# Substitutions in a nanobody against a Psychromonas DUF3024 protein

The target is a DUF3024 domain-containing protein from Psychromonas: MMAFTETERKKYEHLVANLIESRRRQATENGFDLSYIFDNQSIELFEIHPSTHNEQGFFHSSVAKITFIRTTHIWKISWMRGSLKWQVYRINSKVNKLSEALFIVNEDQDGCFWKLSSAT

The starting nanobody, numbered sequentially along its chain, is: QWQLVESGGGLVQAGGSLRLSCTASGFTFSTKMMGWYRQTAGNEREWVAFIFASGVIWYADSVKGRFTISRDNAKNTVYLQMNSLKPEDTAVYYCATPKSPRSSRMDYWGQGTPVTVSS

A model of the two together, with the target as the first chain:
């Protein structure tokens, strides 16, 4: 298993950052922030929320985990269930490009990803 | 290996101002959320202000309008400008940061800098 190369990371981070920035204004207007992390062959997207009920003053909410599988050259998309377990999104779909995976997450047709993005 | 060092605390009269600094080393500062917390004798630490790598800033209600958090990534430093200080602002002030962007808690803490606001 190989982590992303420096060249891959620069290319992929550009795409991820663009998605995050495209949603950041709406998120901050609703009182929370967005972030991401690269970890091995995975990219995790999450929301960061202030909290008056948490001693730390904030908590994270998982949005998506996007994993590149080098052997099949597909991007696996996972969402966070209410049970706090990752679930593969549309397990039979083949996604060959990170941009396509990010589009799917951004459109959120089934309401799986941006569950805690609501300020009412 | 990592280190957070607060400075700028001291004794000040009510209505006065202080500027706290926290200099970081041993990790990539520009990608880190940074926070200020304070602790009074006999109480748990409470958060005061957060500044995210994105530039998003949050304040606790008790300090809004009086305190300003800022950062200088070139100097690996986060600041807390405290104006219109009140006796209830008396506390030890700590800067803190999570171990990783994924962490839901502050893992790295400075030693603290005491602030006393006299009547």
């Amino acid at each position: 298993m190989m982590a992303f190369t420096e060249t891959e990371r620069k290319k992929y981070e550009h795409l991820v950052a663009n998605l995050i920035e495209s949603r950041r204004r709406q998120a901050t207007e609703n009182g929370f922030d967005l972030s991401y992390i690269f970890d091995n062959q995975s990219i995790e997207l999450f929301e960061i929320h202030p909290s008056t009920h948490n001693e730390q003053g904030f908590f994270h909410s998982s949005v998506a985990k996007i994993t590149f599988i080098r052997t099949t050259h597909i991007w696996k998309i996972s969402w966070m269930r209410g049970s706090l377990k990752w679930q593969v999104y549309r397990i039979n779909s083949k996604v060959n490009k990170l941009s396509e995976a990010l589009f799917i997450v951004n459109e959120d047709q089934d309401g799986c990803f941006w569950k805690l993005s609501s300020a009412t | 290996q990592w280190q957070l060092v607060e400075s700028g605390g001291g004794l000040v009269q009510a209505g006065g101002s202080l500027r706290l600094s926290c200099t970081a080393s041993g990790f990539t500062f520009s990608t880190k959320m940074m926070g200020w917390y304070r602790q009074t004798a006999g109480n748990e630490r409470e958060w005061v202000a957060f500044i995210f790598a994105s530039g998003v800033i949050w304040y606790a209600d008790s300090v809004k309008g009086r305190f300003t958090i800022s950062r200088d990534n070139a100097k690996n430093t986060v600041y807390l400008q405290m104006n219109s200080l009140k006796p209830e602002d008396t506390a030890v002030y700590y800067c803190a940061t999570p171990k990783s962007p994924r962490s839901s808690r502050m893992d790295y803490w400075g030693q603290g800098t005491p602030v006393t606001v006299s009547s």

All structures and outcomes here come from a model's predictions, and none is measured.

## Proline 98 to glutamine

What happens on changing proline 98 to glutamine in the binder's CDR3 loop, where the proline only grazes target Phe58? The mutant is a better predicted binder and becomes the parent. Gln98 rests against Phe58, and this fuller contact probably outweighs the loss of a salt bridge between binder Arg102 and target Asp39.

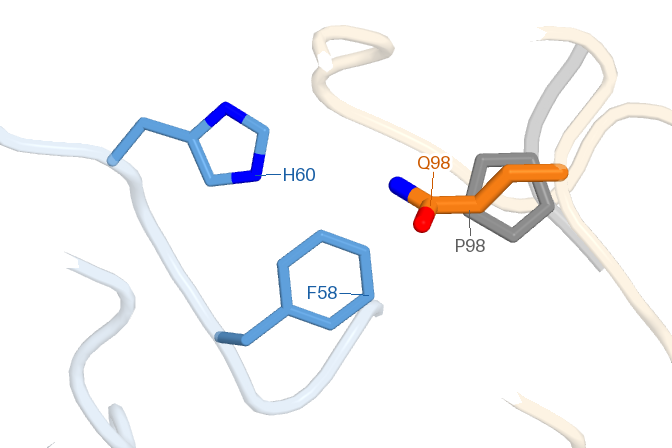
Proline 98 to glutamine, with the old side chain gray, the new one orange, and target Phe58 and His60 blue. Only one of the repeated predictions is pictured each time, with dashes for its possible hydrogen bonds; the text follows the consensus of the predictions, so the two can differ.

## Arginine 102 to threonine

Arg102 in CDR3 lies against target Ile37 and Phe46, forms a salt bridge with Glu44, and hydrogen-bonds to His60 and Ser62. What does changing arginine 102 to threonine do? By the model, binding becomes far less likely. Thr102 keeps the hydrophobic contacts and the backbone bond to His60, so the missing charge and side-chain hydrogen bonds are the likely cost.

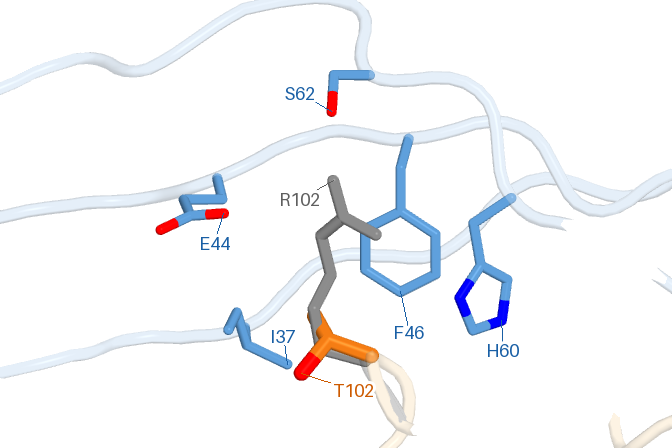
Arginine 102 to threonine, beside target Ile37, Glu44, Phe46, His60 and Ser62.

## Arginine 102 to tyrosine

How does a larger replacement, arginine 102 to tyrosine, fare on that same patch? It gives a much poorer predicted binder. Tyr102 meets target Ile37 and Phe46 and even hydrogen-bonds to Glu44, but a neutral hydroxyl seems a poor substitute for a positive charge beside this acid.

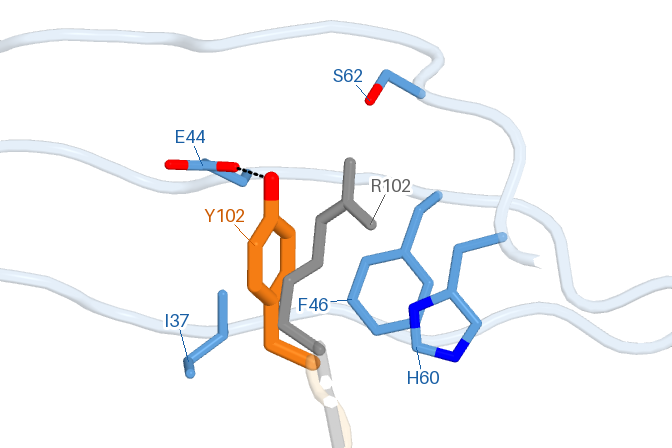
Arginine 102 to tyrosine, beside target Ile37, Glu44, Phe46, His60 and Ser62.

## Arginine 102 to histidine

What if the partner of target Glu44 changes from arginine 102 to histidine? This mutant is far less likely to bind, according to the model, which cannot place it reliably on the target. Histidine is shorter and mostly uncharged at neutral pH, so it probably cannot sustain the salt bridge.

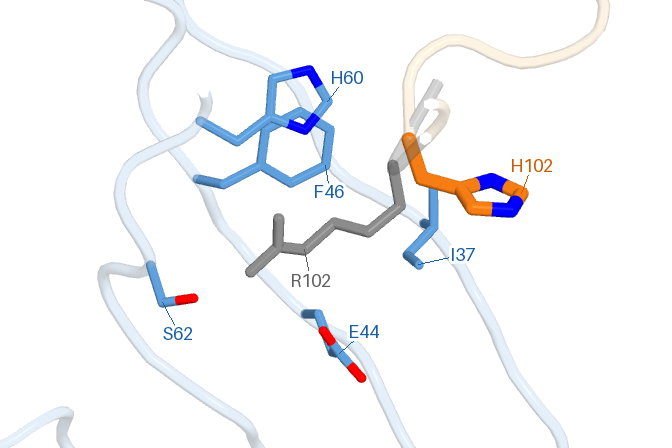
Arginine 102 to histidine, with target Ile37, Glu44, Phe46, His60 and Ser62.

## Arginine 102 to glutamine

And arginine 102 to glutamine, which offers the same target residues a flexible, polar chain? Predicted binding suffers, though less severely, and the parent keeps Arg102. Gln102 still touches target Ile37 and Phe46 but bonds to neither Glu44 nor His60. Covering the hydrophobic part of this patch appears to be insufficient.

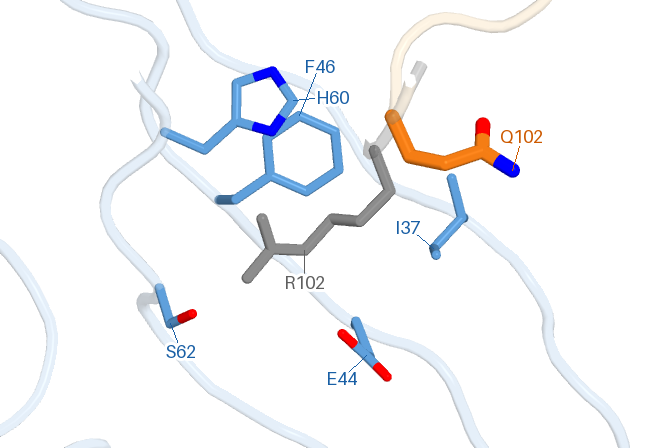
Arginine 102 to glutamine, beside target Ile37, Glu44, Phe46, His60 and Ser62.

## Serine 104 to glycine

Ser104 in CDR3 makes only glancing contact with target Gln56 and Phe58. Does changing serine 104 to glycine matter? It does: the mutant is a poorer predicted binder and is dropped. Gly104 skims target Phe58 and His60, and among other shifts, binder Gln98 gains a hydrogen bond to His60 while Arg102 loses its backbone bond there. Glycine's flexibility may loosen the loop.

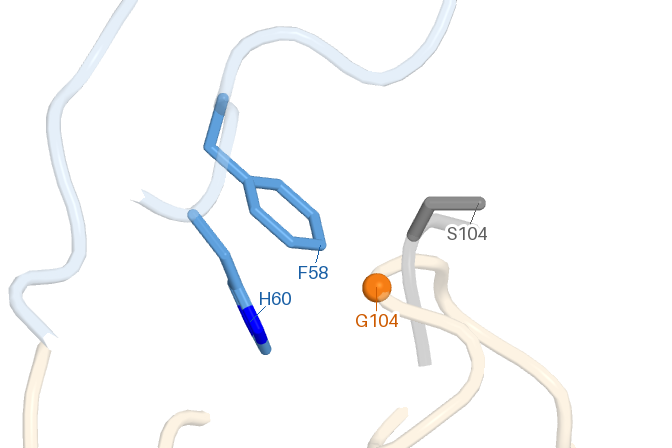
Serine 104 to glycine, near target Phe58 and His60.

## Phenylalanine 50 to proline and serine 54 to aspartate

In CDR2, Phe50 covers target Gly57 and Phe58, while Ser54 touches target Arg24 and hydrogen-bonds to Asp33. What comes of changing phenylalanine 50 to proline and serine 54 to aspartate together? The model finds binding far less likely and offers no dependable structure. Proline may distort its strand, and aspartate may repel target Asp33, but their effects cannot be separated.

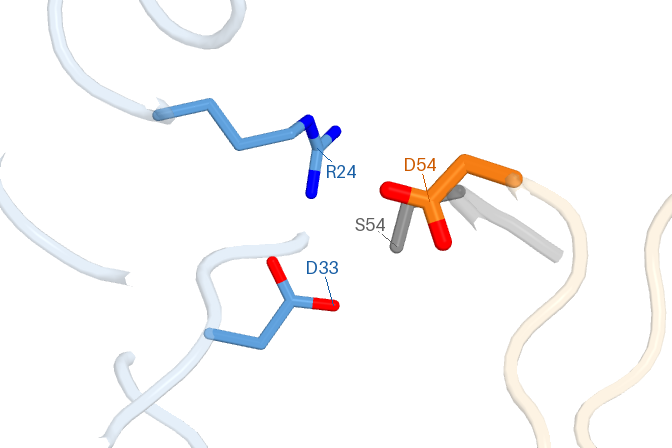
Serine 54 to aspartate, overlaid on the parent's pose, with target Arg24 and Asp33.

## Methionine 33 to tryptophan and phenylalanine 52 to tryptophan

Met33 in CDR1 contacts target Phe58, and Phe52 in CDR2 contacts target Ile48. How does the design respond to methionine 33 to tryptophan plus phenylalanine 52 to tryptophan? The result is a poorer predicted binder. Both contacts survive, and binder Trp52 reaches target Asp33 as binder Val56 loses touch with it. Crowding is possible, but the contacts give no clear explanation.

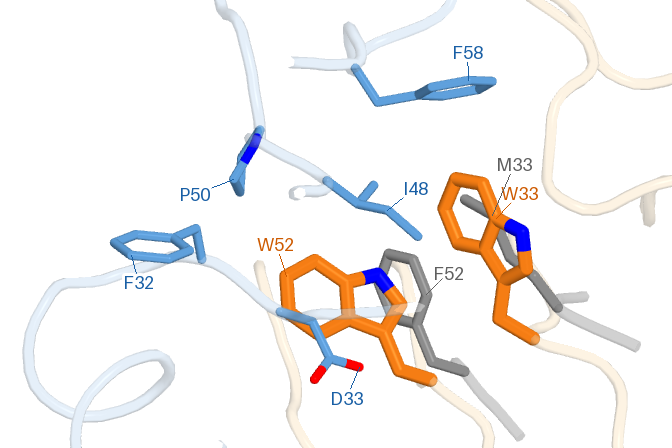
Methionine 33 to tryptophan and phenylalanine 52 to tryptophan, with target Phe32, Asp33, Ile48, Pro50 and Phe58.

## Valine 56 to asparagine and serine 104 to asparagine

Val56 in CDR2 sits against target Asp33, while binder Ser104 hardly engages the target. What do valine 56 to asparagine and serine 104 to asparagine do together? They make binding more likely, by the model, and both enter the parent.

Binder Asn56 hydrogen-bonds to target Thr28 and Asp33, and binder Asn104 to the backbone of target His60. Binder Met106 also gains contact with target Phe58. The amides plausibly suit these polar partners, though this mutant alone cannot divide the credit.

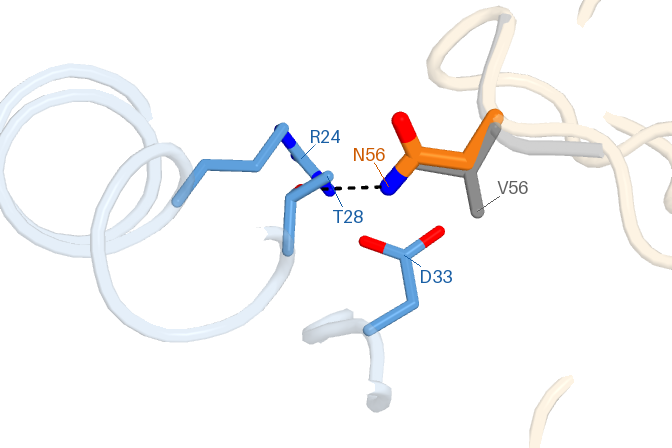
Valine 56 to asparagine, beside target Arg24, Thr28 and Asp33.

## Phenylalanine 52 to tyrosine and arginine 102 to lysine

In this parent, Phe52 touches target Ile48, and Arg102 forms salt bridges with target Asp39 and Glu44. What about the conservative pair of phenylalanine 52 to tyrosine and arginine 102 to lysine? The model rates this mutant less likely to bind.

Lys102 holds target Glu44 but loses Asp39 and Phe46. Tyr52 adds contact with target Asp33, while binder Trp58 trades target Ile48 and His49 for Gly31. Arginine's broad charged tip may span the acids better, although the CDR2 changes could also be responsible.

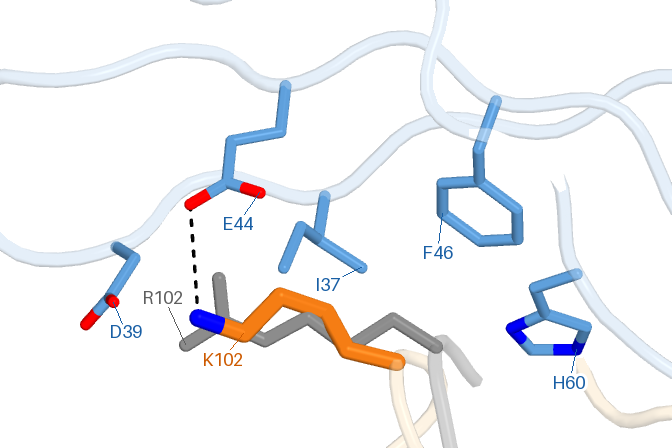
Arginine 102 to lysine, with target Ile37, Asp39, Glu44, Phe46 and His60.

## Phenylalanine 52 to proline

What follows from changing phenylalanine 52 to proline, replacing the ring that meets target Ile48? The mutant is a poorer predicted binder. Pro52 no longer reaches Ile48 and only brushes target Asp33, and several contacts shift elsewhere. The lost hydrophobic contact is a likely cause.

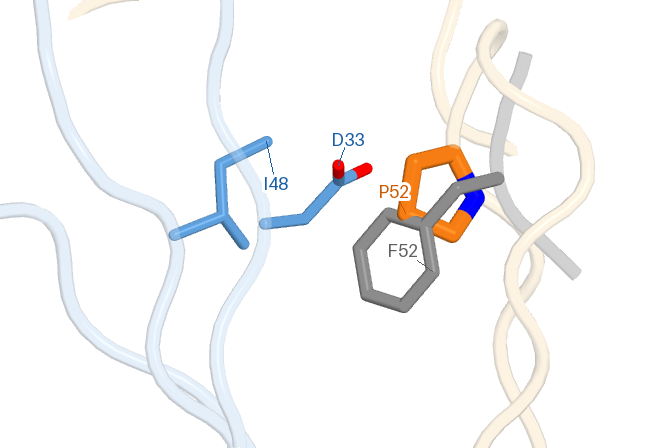
Phenylalanine 52 to proline, near target Asp33 and Ile48.

## Phenylalanine 50 to glutamate

Binder Phe50 lies over target Gly57 and Phe58. How does changing phenylalanine 50 to glutamate play out? Binding is far less likely by the model, which settles on no trustworthy arrangement. Burying a charge against this largely nonpolar surface is probably costly, as is giving up the aromatic ring.

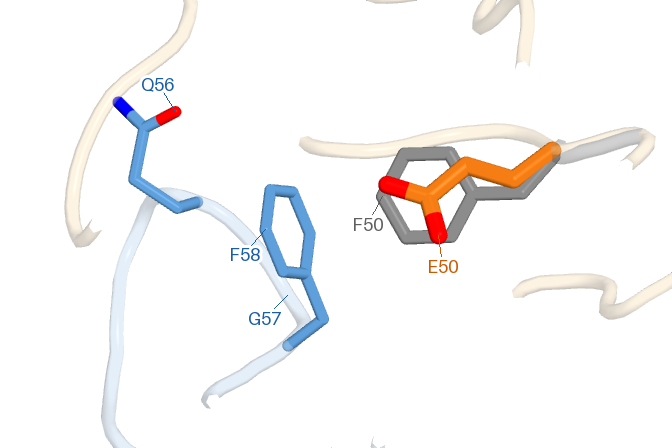
Phenylalanine 50 to glutamate, overlaid on the parent's pose, with target Gln56, Gly57 and Phe58.

## Asparagine 56 to valine

Binder Asn56 hydrogen-bonds to target Thr28 and Asp33. What does reverting asparagine 56 to valine do while Asn104 stays? It yields a poorer predicted binder, so Asn56 remains. Valine touches the same target residues without bonding to them. This isolates a contribution from Asn56, most likely through its hydrogen bonds.

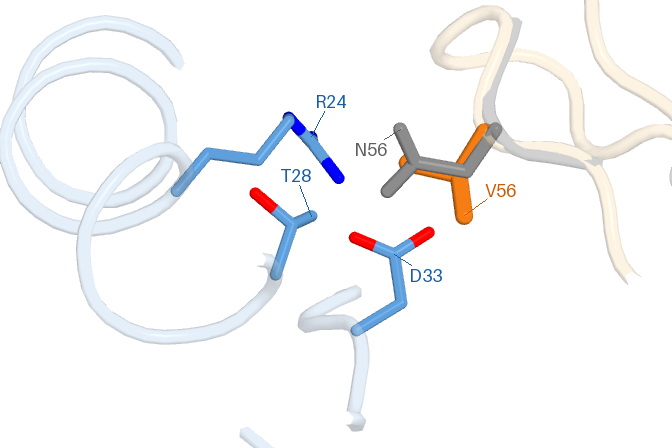
Asparagine 56 to valine, beside target Arg24, Thr28 and Asp33.

## Phenylalanine 50 to tyrosine and asparagine 56 to tyrosine

What is the effect of phenylalanine 50 to tyrosine, over target Gly57 and Phe58, combined with asparagine 56 to tyrosine, beside target Thr28 and Asp33? Predicted binding falls sharply, and the modelled complex is too uncertain to read. The added hydroxyl at 50 may not fit, or the ring at 56 may disrupt the hydrogen bonding there.

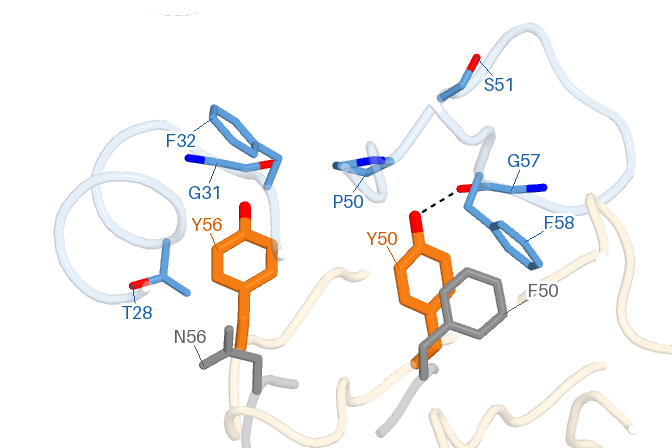
Phenylalanine 50 to tyrosine and asparagine 56 to tyrosine, overlaid on the parent's pose, with target residues including Thr28, Phe32, Gly57 and Phe58.

## Phenylalanine 52 to asparagine and asparagine 56 to valine

The parent sets nonpolar Phe52 against target Ile48 and polar Asn56 against target Thr28 and Asp33. What if phenylalanine 52 to asparagine and asparagine 56 to valine swap that pattern? This mutant is a much poorer predicted binder.

Asn52 hydrogen-bonds to target Asp33 but leaves Ile48, and Val56 merely touches target Thr28. Binder Ser54 loses its bond to Asp33, and binder Trp58 loses target Phe32 and Ile48. The drop exceeds that of Val56 alone, suggesting that Asn52 adds to the harm.

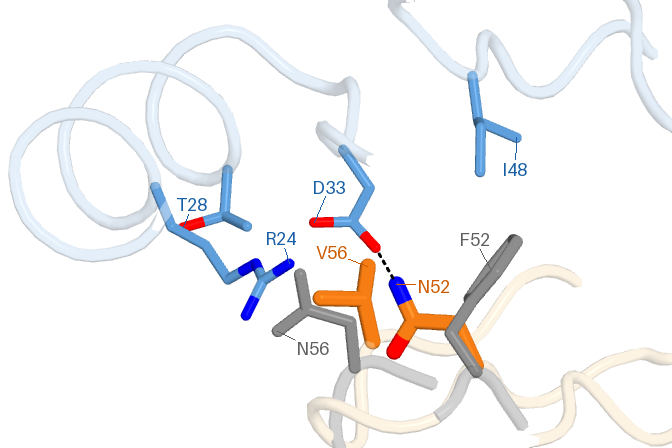
Phenylalanine 52 to asparagine and asparagine 56 to valine, with target Arg24, Thr28, Asp33 and Ile48.

## Phenylalanine 52 to leucine

How does phenylalanine 52 to leucine fare, exchanging the ring beside target Ile48 for a branched chain? By the model, the mutant is more likely to bind, and it becomes the parent. Leu52 keeps the Ile48 contact, and both it and binder Trp58 now touch target Asp33. A smaller hydrophobic side chain may let CDR2 settle more snugly while still reaching Ile48.

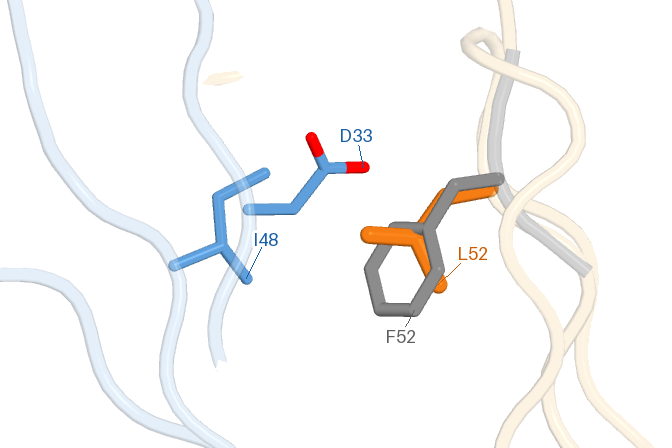
Phenylalanine 52 to leucine, near target Asp33 and Ile48.

## Tryptophan 58 to leucine and glutamine 98 to tryptophan

Trp58 in CDR2 spreads across target Phe32, Asp33, Ile48, His49 and Pro50, while binder Gln98 meets target Phe58. What results from tryptophan 58 to leucine with glutamine 98 to tryptophan? The mutant is a far poorer predicted binder with no reliable placement, so the parent stands. Leucine may be too small for that broad patch, or tryptophan too bulky at 98, and neither is tested alone.

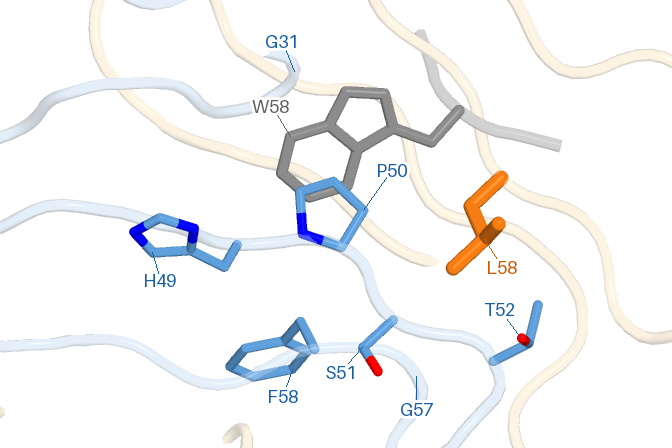
Tryptophan 58 to leucine, with target residues including Gly31, His49, Pro50 and Phe58.

## The resulting design

The overall best design carries phenylalanine 52 to leucine, valine 56 to asparagine, proline 98 to glutamine and serine 104 to asparagine. The model is confident in its interface and finds it far more likely to bind than the starting nanobody.

Its sequence is: QWQLVESGGGLVQAGGSLRLSCTASGFTFSTKMMGWYRQTAGNEREWVAFILASGNIWYADSVKGRFTISRDNAKNTVYLQMNSLKPEDTAVYYCATQKSPRSNRMDYWGQGTPVTVSS

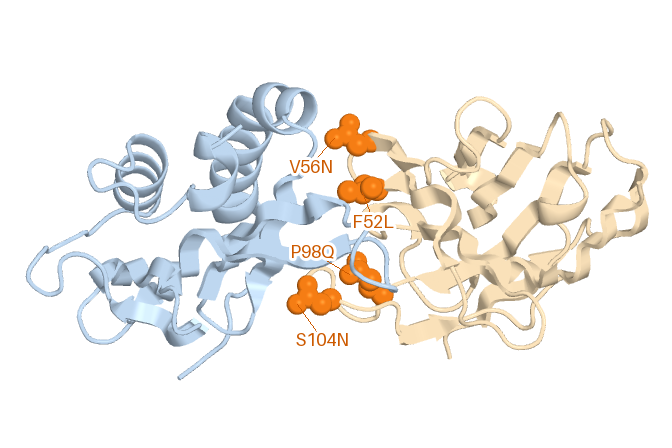
The whole final complex, with the target pale blue, the binder pale orange, and side chains that differ from the start as orange spheres.

## What this target wants from a binder

In CDR3, the predictions favor arginine at 102, whose long chain lies along target Ile37 and Phe46 while its charge pairs with Asp39 and Glu44. The loop's backbone at 101 to 103 hydrogen-bonds to target His60. Glutamine is preferred to proline at 98, beside target Phe58. Asparagine at 104 also bonds to His60, though its separate benefit is not established.

In CDR2, the predictions favor a medium-sized hydrophobic residue, leucine, at 52 against target Ile48, and a compact hydrogen-bonding one, asparagine, at 56 beside target Thr28 and Asp33. They also support keeping binder Phe50 over target Gly57 and Phe58. Binder Ser54 and Trp58 look worth retaining, but that rests on their contacts and on paired substitutions.

The predictions argue against removing the binder's positive charge at 102, placing an acid at 50, putting glycine at 104, or shortening residue 52 until it no longer reaches target Ile48. Added bulk also deserves caution, since every mutant that introduces tyrosine or tryptophan is a poorer predicted binder.